# Antibody swaps on the ThiS surface: interface chemistry, step by step

## The target surface and the starting antibody

The target is the bacterial thiamine biosynthesis protein ThiS, a small sulfur carrier. The starting antibody covers a face of it where two kinds of chemistry lie side by side. A41, I48, V68 and F70 offer greasy surface, while E43 and E66 add negative charge.

Target sequence: MAQETSGELKLTVNGEMRRIAAGATIADLVESLGLNPQKVAVEHNAEIAPRSTLADVALADGDVLEIVHFVGGG

The binder is an antibody Fv with a heavy chain (HC) and a light chain (LC), each numbered sequentially from its first residue.

Starting design: VH: QVQLQQPGAELVKPGASVKLSCKASGYTFTDSNMHWVKQRPGHGLEWIGEIDPEDGETNYNEKIQKKATLTADKSSSTAFMQLSSLTSEDSAVYYCARVDLTLGTLVWGAGTTVTVSS VL: DILLTQSPAILSVSPGERVSFSCRASQSVHSFLHWYQQRTNGSPRLLIKYTTESMSGIPSRFSGSGSGTDFTLSINSVESEDIANYYCQQVYSAPHTFGSGTKLEIK

Structure prediction before any mutation:
């Protein structure tokens, strides 16, 4: 487990460490936080990730994300 | 085409309360939060708060605590802001603005001018 | 609360000049900053969302840049219809504060 590089990713999300399965997308991360990918704005490694691309962008170990709700309600 | 309808003006006396309306049309009222913004003459824009019209959950700017109360009526697709204990510092234009999910940003009403005068 | 400081309060320029509007945040808002134009007697109009993304129908002379705490709105060749107040707004965390505004005047 500790030697498996494809097992888990370590991310910084809104300033806090989070873990997610290797192969996950930004949309998967947003959903894992209980959020709707159509109602958030995402900054991925200091660049805005267009909402239309969130399901297509794979996460990498050490990625830094900021996720906010301003786009939608709830 | 107007999607957020606000009354143009309200004249109120100091110490009274006023309830401002914002009638939404052209979208599903409960799909996005309604925001309220204050603009005093010669001053900038001040965010008052927001309400989720689905469940009535609110989030306020704490600096204006106890001045504004936000509500929403799903049956009439109308958001309301009640301002209480009015003073001359409450004389301002008050905008409602909703989050447009397609644009990802706010869409604004035309504003209601509140004048507090004895 | 995140304070947005806009400077200067008034910009007075001749038509065709380049202008820059400054917005400085009291703490990082990352890229979650919008720019609005408000003409006299008008509602605010969104020009630039998320620091750099121009809204549909906004003239190409408008652009945005910056990140974190320092943000700039630029007009590369000012036209007379650009007379307005310009506001920044952070949408990183509630309360979603606005800057104090910069008034653009055409000499």
């Amino acid at each position: 487990m500790a030697q498996e590089t494809s097992g888990e990713l370590k991310l910084t999300v809104n300033g806090e460490m989070r873990r997610i399965a290797a192969g996950a997308t930004i949309a998967d991360l947003v959903e894992s936080l209980g959020l709707n990918p159509q109602k958030v704005a995402v900054e991925h490694n200091a660049e805005i990730a267009p909402r239309s691309t969130l399901a297509d962008v794979a996460l990498a170990d050490g990625d830094v994300l900021e996720i906010v709700h301003f786009v939608g309600g709830g | 085409q107007v999607q957020l309808q606000q009354p143009g003006a309200e004249l109120v006396k100091p110490g009274a309360s006023v309830k401002l309306s914002c009638k939404a049309s052209g979208y599903t009222f409960t799909d996005s939060n309604m925001h309220w913004v204050k603009q005093r003459p010669g001053h900038g824009l001040e965010w008052i708060g927001e309400i989720d019209p689905e469940d009535g959950e609110t989030n306020y700017n704490e600096k204006i605590q106890k001045k504004a109360t936000l509500t929403a009526d799903k049956s009439s697709s109308t958001a309301f802001m009640q301002l209480s204990s009015l003073t001359s510092e409450d004389s301002a234009v008050y905008y409602c603005a909703r989050v447009d999910l397609t644009l990802g940003t706010l869409v604004w009403g035309a504003g209601t001018t509140v004048t507090v005068s004895s | 609360d995140i304070l947005l400081t806009q400077s200067p309060a008034i910009l007075s320029v001749s038509p065709g000049e380049r202008v820059s509007f400054s917005c400085r945040a009291s703490q990082s808002v990352h890229s979650f900053l919008h720019w609005y134009q408000q003409r006299t007697n008008g509602s605010p109009r969104l020009l630039i969302k998320y620091t750099t993304e121009s809204m549909s129908g906004i003239p190409s002379r408008f652009s945005g840049s910056g990140s974190g705490t320092d943000f700039t709105l630029s007009i590369n060749s000012v036209e007379s219809e650009d007379i307005a107040n310009y506001y920044c707004q952070q949408v990183y965390s509630a309360p979603h504060t606005f800057g104090s505004g910069t008034k653009l005047e055409i000499k």

In the starting model, the steady contacts come from the light chain. LC F32 packs against A41, E43, I48, E66 and V68, and LC Y50 against A41 and I48. LC H30 and LC Y92 hydrogen-bond to E66, and LC S31 to E43. LC Y92 also packs on V68, and LC H96 on F70.

No binding was measured for this account: structures and outcomes alike are computed. Each step alters the parent, the best-ranked design so far, and a variant replaces the parent only if it ranks better.

## Step 1: HC N33T + LC Q89Y

HC N33T + LC Q89Y is predicted to bind worse, so the parent stays. HC N33 sits in CDR-H1 and LC Q89 in CDR-L3, and neither has a steady target contact in the parent. The variant's placement is too uncertain to show what T33 or Y89 does. The contacts leave the result unexplained, and the pairing hides which swap matters.

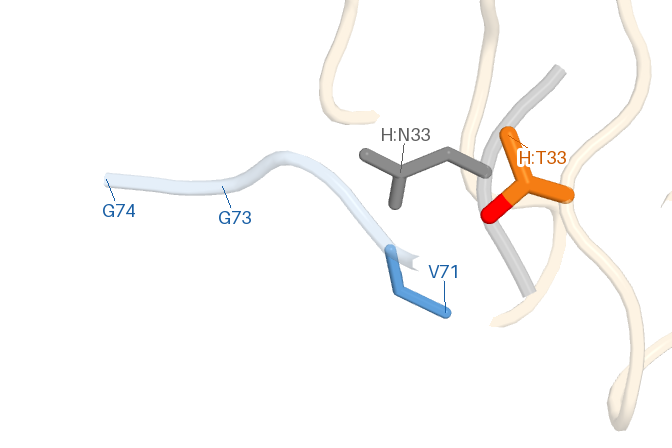
Close-up of HC N33T, with the old side chain in gray, the new one in orange and target residues V71, G73 and G74 in blue. Dashes in these pictures mark polar contacts in a single prediction; the text goes by what most predictions agree on, which may be fewer bonds.

## Step 2: LC Y50M

LC Y50M is predicted to weaken binding by a wide margin, and the parent is kept. In CDR-L2, Y50 lays its aromatic ring against A41 and I48. Methionine is also hydrophobic but has no ring, and the model finds no dependable placement for it. The loss of that broad, rigid surface probably contributes.

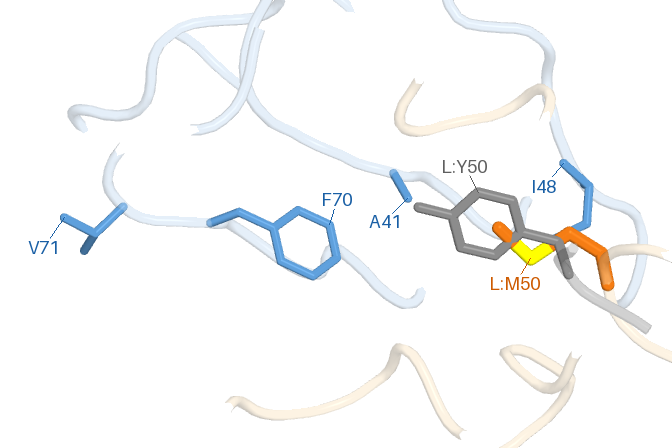
Close-up of LC Y50M, with target residues A41, I48, F70 and V71.

## Step 3: HC D52S + LC F32I

HC D52S + LC F32I ranks far worse, and neither swap is carried forward. HC D52, in CDR-H2, has no steady target contact at this stage. LC F32, in CDR-L1, touches five target residues: A41, E43, I48, E66 and V68. Isoleucine is smaller and not aromatic, so it may fill this patch poorly, but the two swaps come together and the new pose is unreliable.

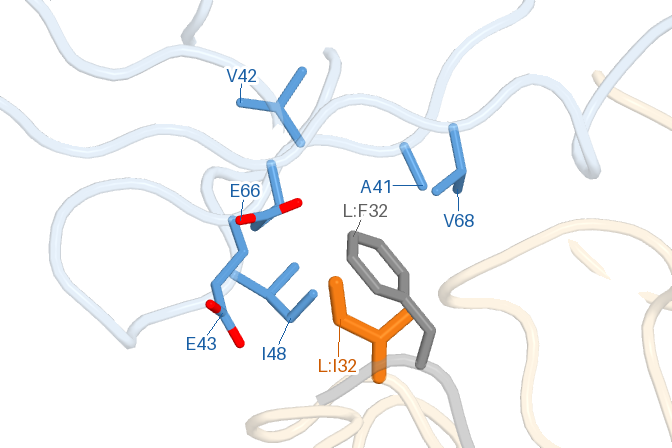
Close-up of LC F32I laid onto the earlier design's pose, with target residues A41, V42, E43, I48, E66 and V68.

## Step 4: HC D52N + LC Y50Q

HC D52N + LC Y50Q is predicted to bind much worse, leaving the parent unchanged. HC D52 still lacks a steady contact to lose, whereas LC Y50 packs on A41 and I48. Glutamine puts a polar, ringless side chain against that greasy pair, a likely mismatch. The effect can't be assigned to either swap alone, and no trustworthy pose shows the new contacts.

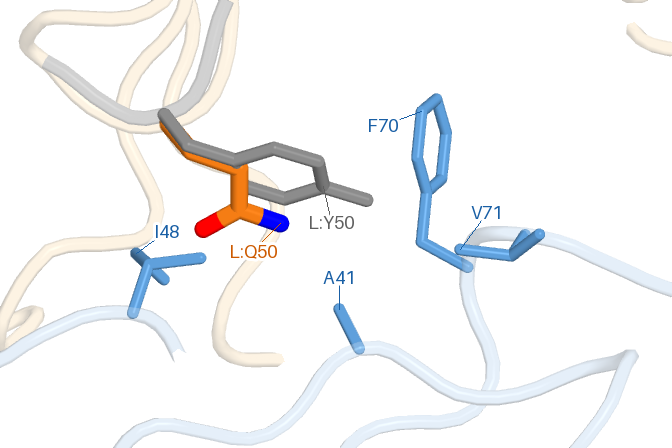
Close-up of LC Y50Q laid onto the earlier design's pose, with target residues A41, I48, F70 and V71.

## Step 5: HC N33D + HC G104V

Binding is predicted to weaken with HC N33D + HC G104V, and the parent holds. N33 lies in CDR-H1 and G104 in CDR-H3, both without steady target contacts. The swaps add a negative charge at one site and a branched side chain at the other. The model is unsure where the variant sits, so its contacts explain neither the result nor each swap's share in it.

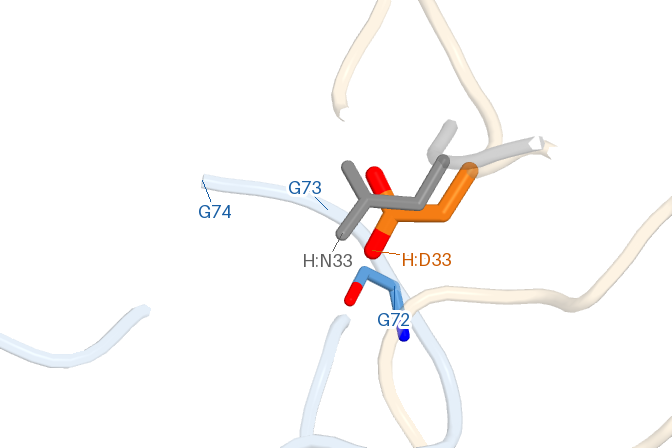
Close-up of HC N33D laid onto the earlier design's pose, with target residues G72, G73 and G74.

## Step 6: HC L106F

HC L106F ranks worse than the parent, which remains in place. L106 is near the end of CDR-H3 and makes no steady contact with the target. Phenylalanine is bulkier and aromatic, yet gains no contact that can be read with confidence. The cause may lie in how the loop accommodates the ring, but the contacts don't settle it.

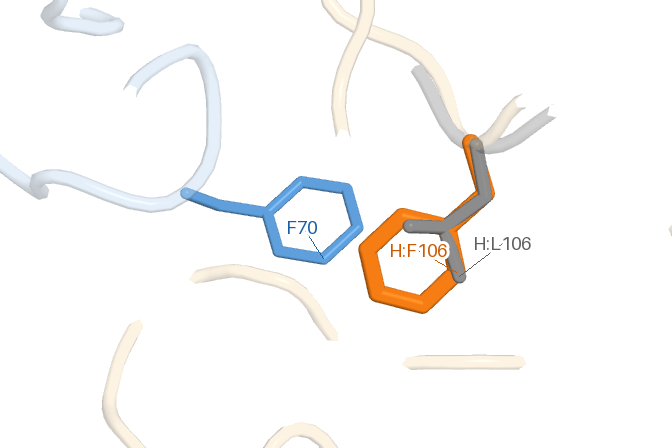
Close-up of HC L106F laid onto the earlier design's pose, with target residue F70.

## Step 7: HC G104M

HC G104M is predicted to weaken binding greatly, and the parent is retained. Glycine at this CDR-H3 position has no side chain and no steady target contact. Methionine adds a long, flexible one, whose placement the model can't fix. Since no direct contact is lost, a plausible reason is that the loop has little room for added bulk here.

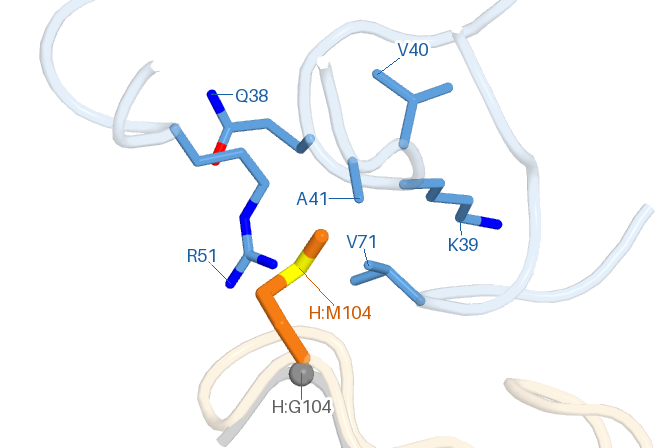
Close-up of HC G104M laid onto the earlier design's pose, with target residues Q38, K39, V40, A41, R51 and V71.

## Step 8: HC N33G

HC N33G is predicted to strengthen binding by a wide margin and becomes the new parent. N33 had no steady target contact. G33 forms a backbone-to-backbone hydrogen bond with G72, probably because removing the side chain lets the two chains come closer.

The pose also shifts. HC D52 now packs on V71 and G72, and HC E57 on V71, so CDR-H2 joins the interface around the target's C-terminal tail.

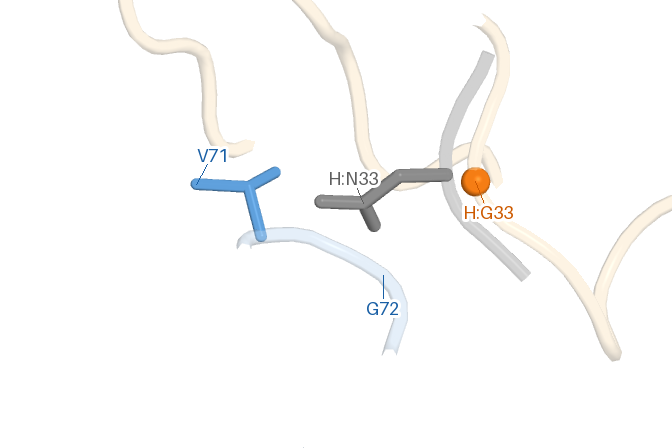
Close-up of HC N33G, with the old binder laid onto the new pose and target residues V71 and G72.

## Step 9: LC F32V

LC F32V ranks far worse, and the parent keeps F32. In this parent, the phenylalanine packs on A41, E43, I48 and V68. Valine is modelled against N14 instead, in a different pose. As a single swap, it puts the predicted loss on this position: the smaller side chain probably can't cover the patch that the aromatic ring fills.

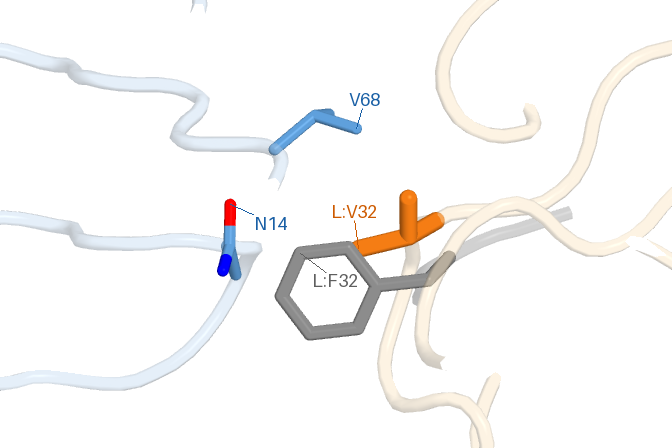
Close-up of LC F32V, with the old binder laid onto the new pose and target residues N14 and V68.

## Step 10: HC D52L

With HC D52L, predicted binding is far weaker, and the parent stands. Since the pose shifted, D52 has formed a salt bridge with K39 and packed on V71 and G72. Leucine could still offer hydrophobic contact but can't pair with the lysine's positive charge. That lost charge is a likely reason, although the variant has no reliable pose to confirm it.

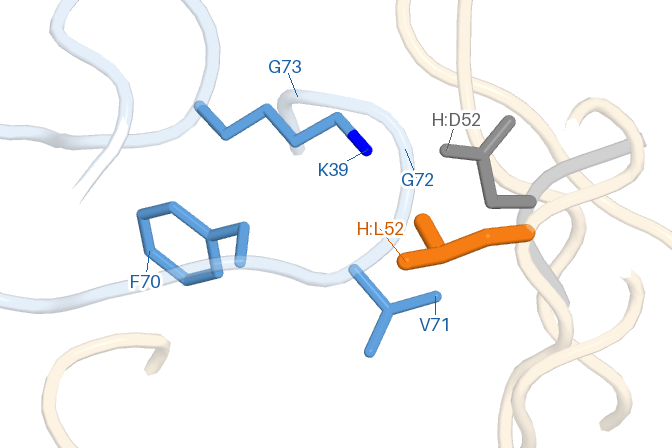
Close-up of HC D52L laid onto the earlier design's pose, with target residues K39, F70, V71, G72 and G73.

## Step 11: LC H30Y

LC H30Y is predicted to bind far worse, and H30 stays in the parent. The histidine, in CDR-L1, both hydrogen-bonds to E66 and packs on it. Tyrosine keeps the packing but loses the hydrogen bond, which may be part of the cost.

Changes elsewhere blur the picture. HC D31 gains a backbone hydrogen bond with G74, and HC L101 packs on K39. Meanwhile HC V99 loses G74, HC T102 its hydrogen bond to R51, and LC Y50 its packing on A41.

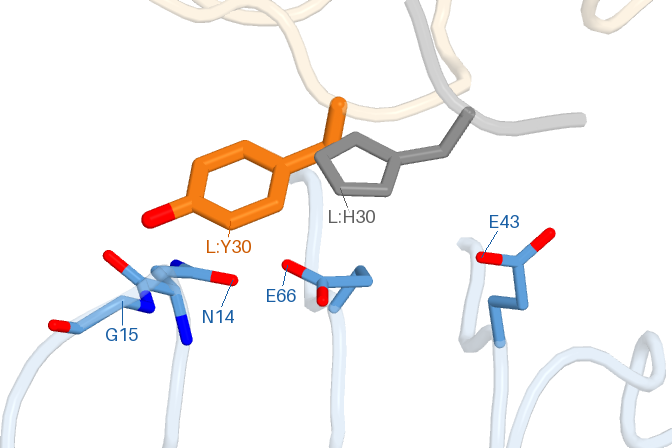
Close-up of LC H30Y, with target residues N14, G15, E43 and E66.

## Step 12: HC T102I + LC F32T

HC T102I + LC F32T ranks far worse, so both original residues remain. In CDR-H3, T102 hydrogen-bonds to R51 and packs on it, while LC F32 covers A41, E43, I48 and V68. The swaps put a greasy side chain beside an arginine and a small polar one on a largely hydrophobic patch. Both look like poor matches, but the uncertain pose and the pairing prevent a separate verdict on each.

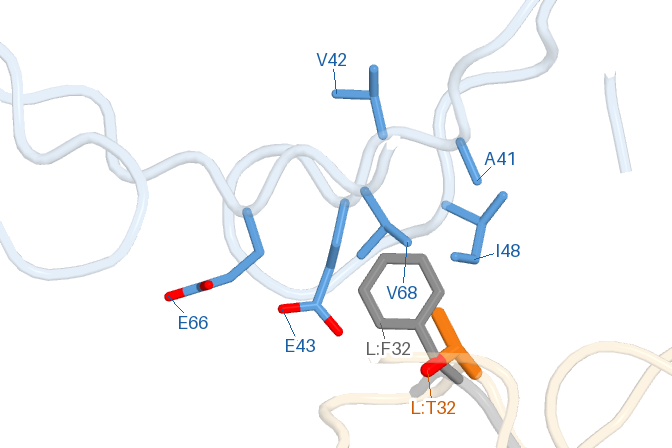
Close-up of LC F32T laid onto the earlier design's pose, with target residues A41, V42, E43, I48, E66 and V68.

## Step 13: HC I51V + HC D52W

HC I51V + HC D52W is predicted to weaken binding strongly, and the parent is unchanged. I51 makes only a marginal contact with V71, but its neighbor D52 bridges to K39 and packs on V71 and G72. Tryptophan brings a large ring without the negative charge, so losing the ion pair is again a reasonable suspect. The swaps aren't separated, and the new contacts can't be read reliably.

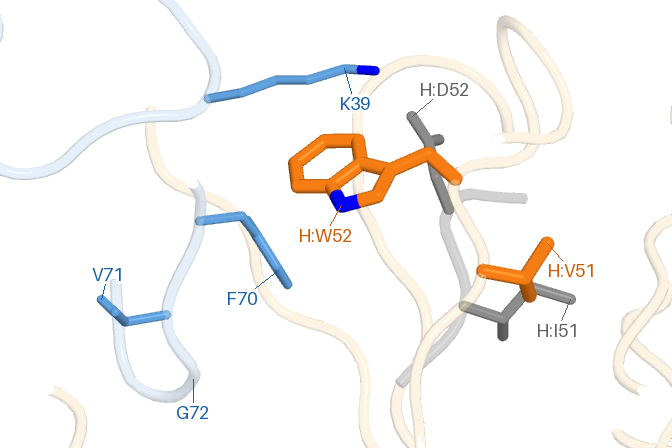
Close-up of HC D52W and HC I51V, with target residues K39, F70, V71 and G72.

## Step 14: HC D55N + HC T105P

HC D55N + HC T105P is predicted to bind better, and both swaps enter the parent. The contacts don't readily explain why. D55, in CDR-H2, gives up a salt bridge with K39, and N55 only grazes that lysine. In CDR-H3, position 105 lacks a steady target contact before and after. Proline may stiffen the loop, but nothing isolates its effect.

Elsewhere, HC D31 gains a backbone hydrogen bond with G74 and LC Y92 packs on E66, while HC V99 no longer packs on G74.

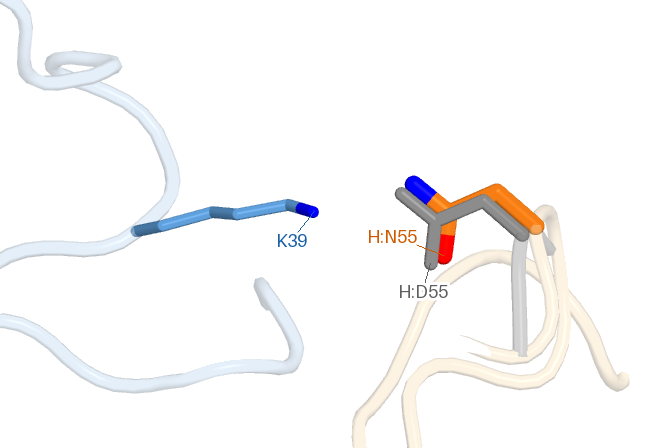
Close-up of HC D55N, with target residue K39.

## Step 15: HC L101M + LC Y50R

HC L101M + LC Y50R is predicted to bind much worse, and neither swap is kept. L101, in CDR-H3, packs on K39, F70 and G73, and LC Y50 on I48. Arginine would set a charged, flexible chain beside a hydrophobic isoleucine, a probable mismatch. L101M may contribute too, and the lack of a firm pose leaves the shares unknown.

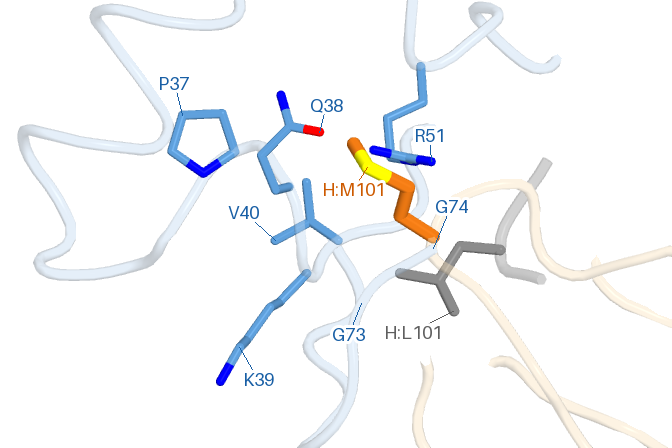
Close-up of HC L101M laid onto the earlier design's pose, with target residues P37, Q38, K39, V40, R51, G73 and G74.

## Step 16: HC T102D + LC V91I

HC T102D + LC V91I ranks better, and both swaps join the parent. T102 had only slight contact with R51 and G74. D102 packs on R51, forms a salt bridge with it and hydrogen-bonds to its backbone. In CDR-L3, I91 packs on F70 just as V91 did. The new opposite-charge pair is the clearer candidate for the gain, but the swaps weren't tried separately. HC G33 also gains a backbone hydrogen bond with G73.

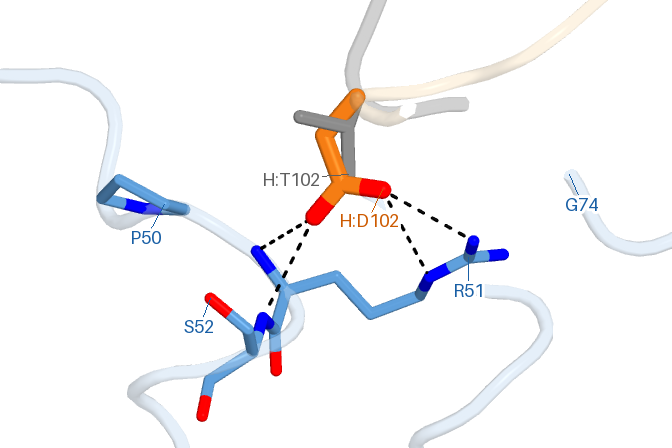
Close-up of HC T102D, with target residues P50, R51, S52 and G74.

## The best design

The best-ranked design carries HC N33G, D55N, T102D and T105P, together with LC V91I. It is predicted to bind far better than the starting antibody, and its modelled interface is confident.

Final design: VH: QVQLQQPGAELVKPGASVKLSCKASGYTFTDSGMHWVKQRPGHGLEWIGEIDPENGETNYNEKIQKKATLTADKSSSTAFMQLSSLTSEDSAVYYCARVDLDLGPLVWGAGTTVTVSS VL: DILLTQSPAILSVSPGERVSFSCRASQSVHSFLHWYQQRTNGSPRLLIKYTTESMSGIPSRFSGSGSGTDFTLSINSVESEDIANYYCQQIYSAPHTFGSGTKLEIK

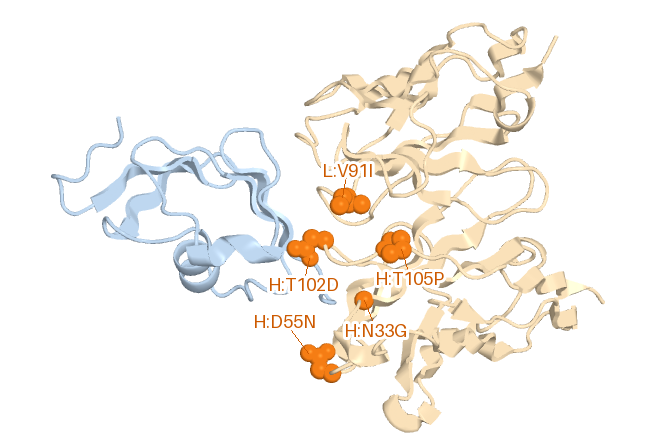
The whole final complex, with the target in pale blue, the binder in pale orange and the side chains that differ from the start as orange spheres.

## What this target wants from a binder

The predictions favor a light chain that keeps aromatic surface on the hydrophobic patch. At LC 32, phenylalanine suits A41, I48 and V68: valine alone ranks far worse, as do the pairs containing isoleucine or threonine. At LC 50, tyrosine suits A41 and I48. Methionine alone is costly, and the glutamine and arginine variants also fail to improve on it, though each came with another swap. LC H30 is best left as histidine beside E66, and a branched aliphatic residue at LC 91 can pack on F70.

The heavy chain is predicted to do best when it meets the target's tail closely. Glycine at HC 33 is the best-supported choice, allowing backbone pairing there. Threonine and aspartate rank worse, but only in pairs and before the pose shifted.

Acidic side chains suit the target's basic residues, with HC D52 facing K39 and HC D102 facing R51. Leucine at 52 is harmful on its own. The benefit of D102 remains tied to LC V91I. More acid isn't always better, since D55N gives up a salt bridge in a pair that ranks better.

The predictions also advise against bulk at HC G104, where methionine alone is very costly, and against phenylalanine at HC L106. HC T105P is worth keeping with D55N, but its own value is unknown.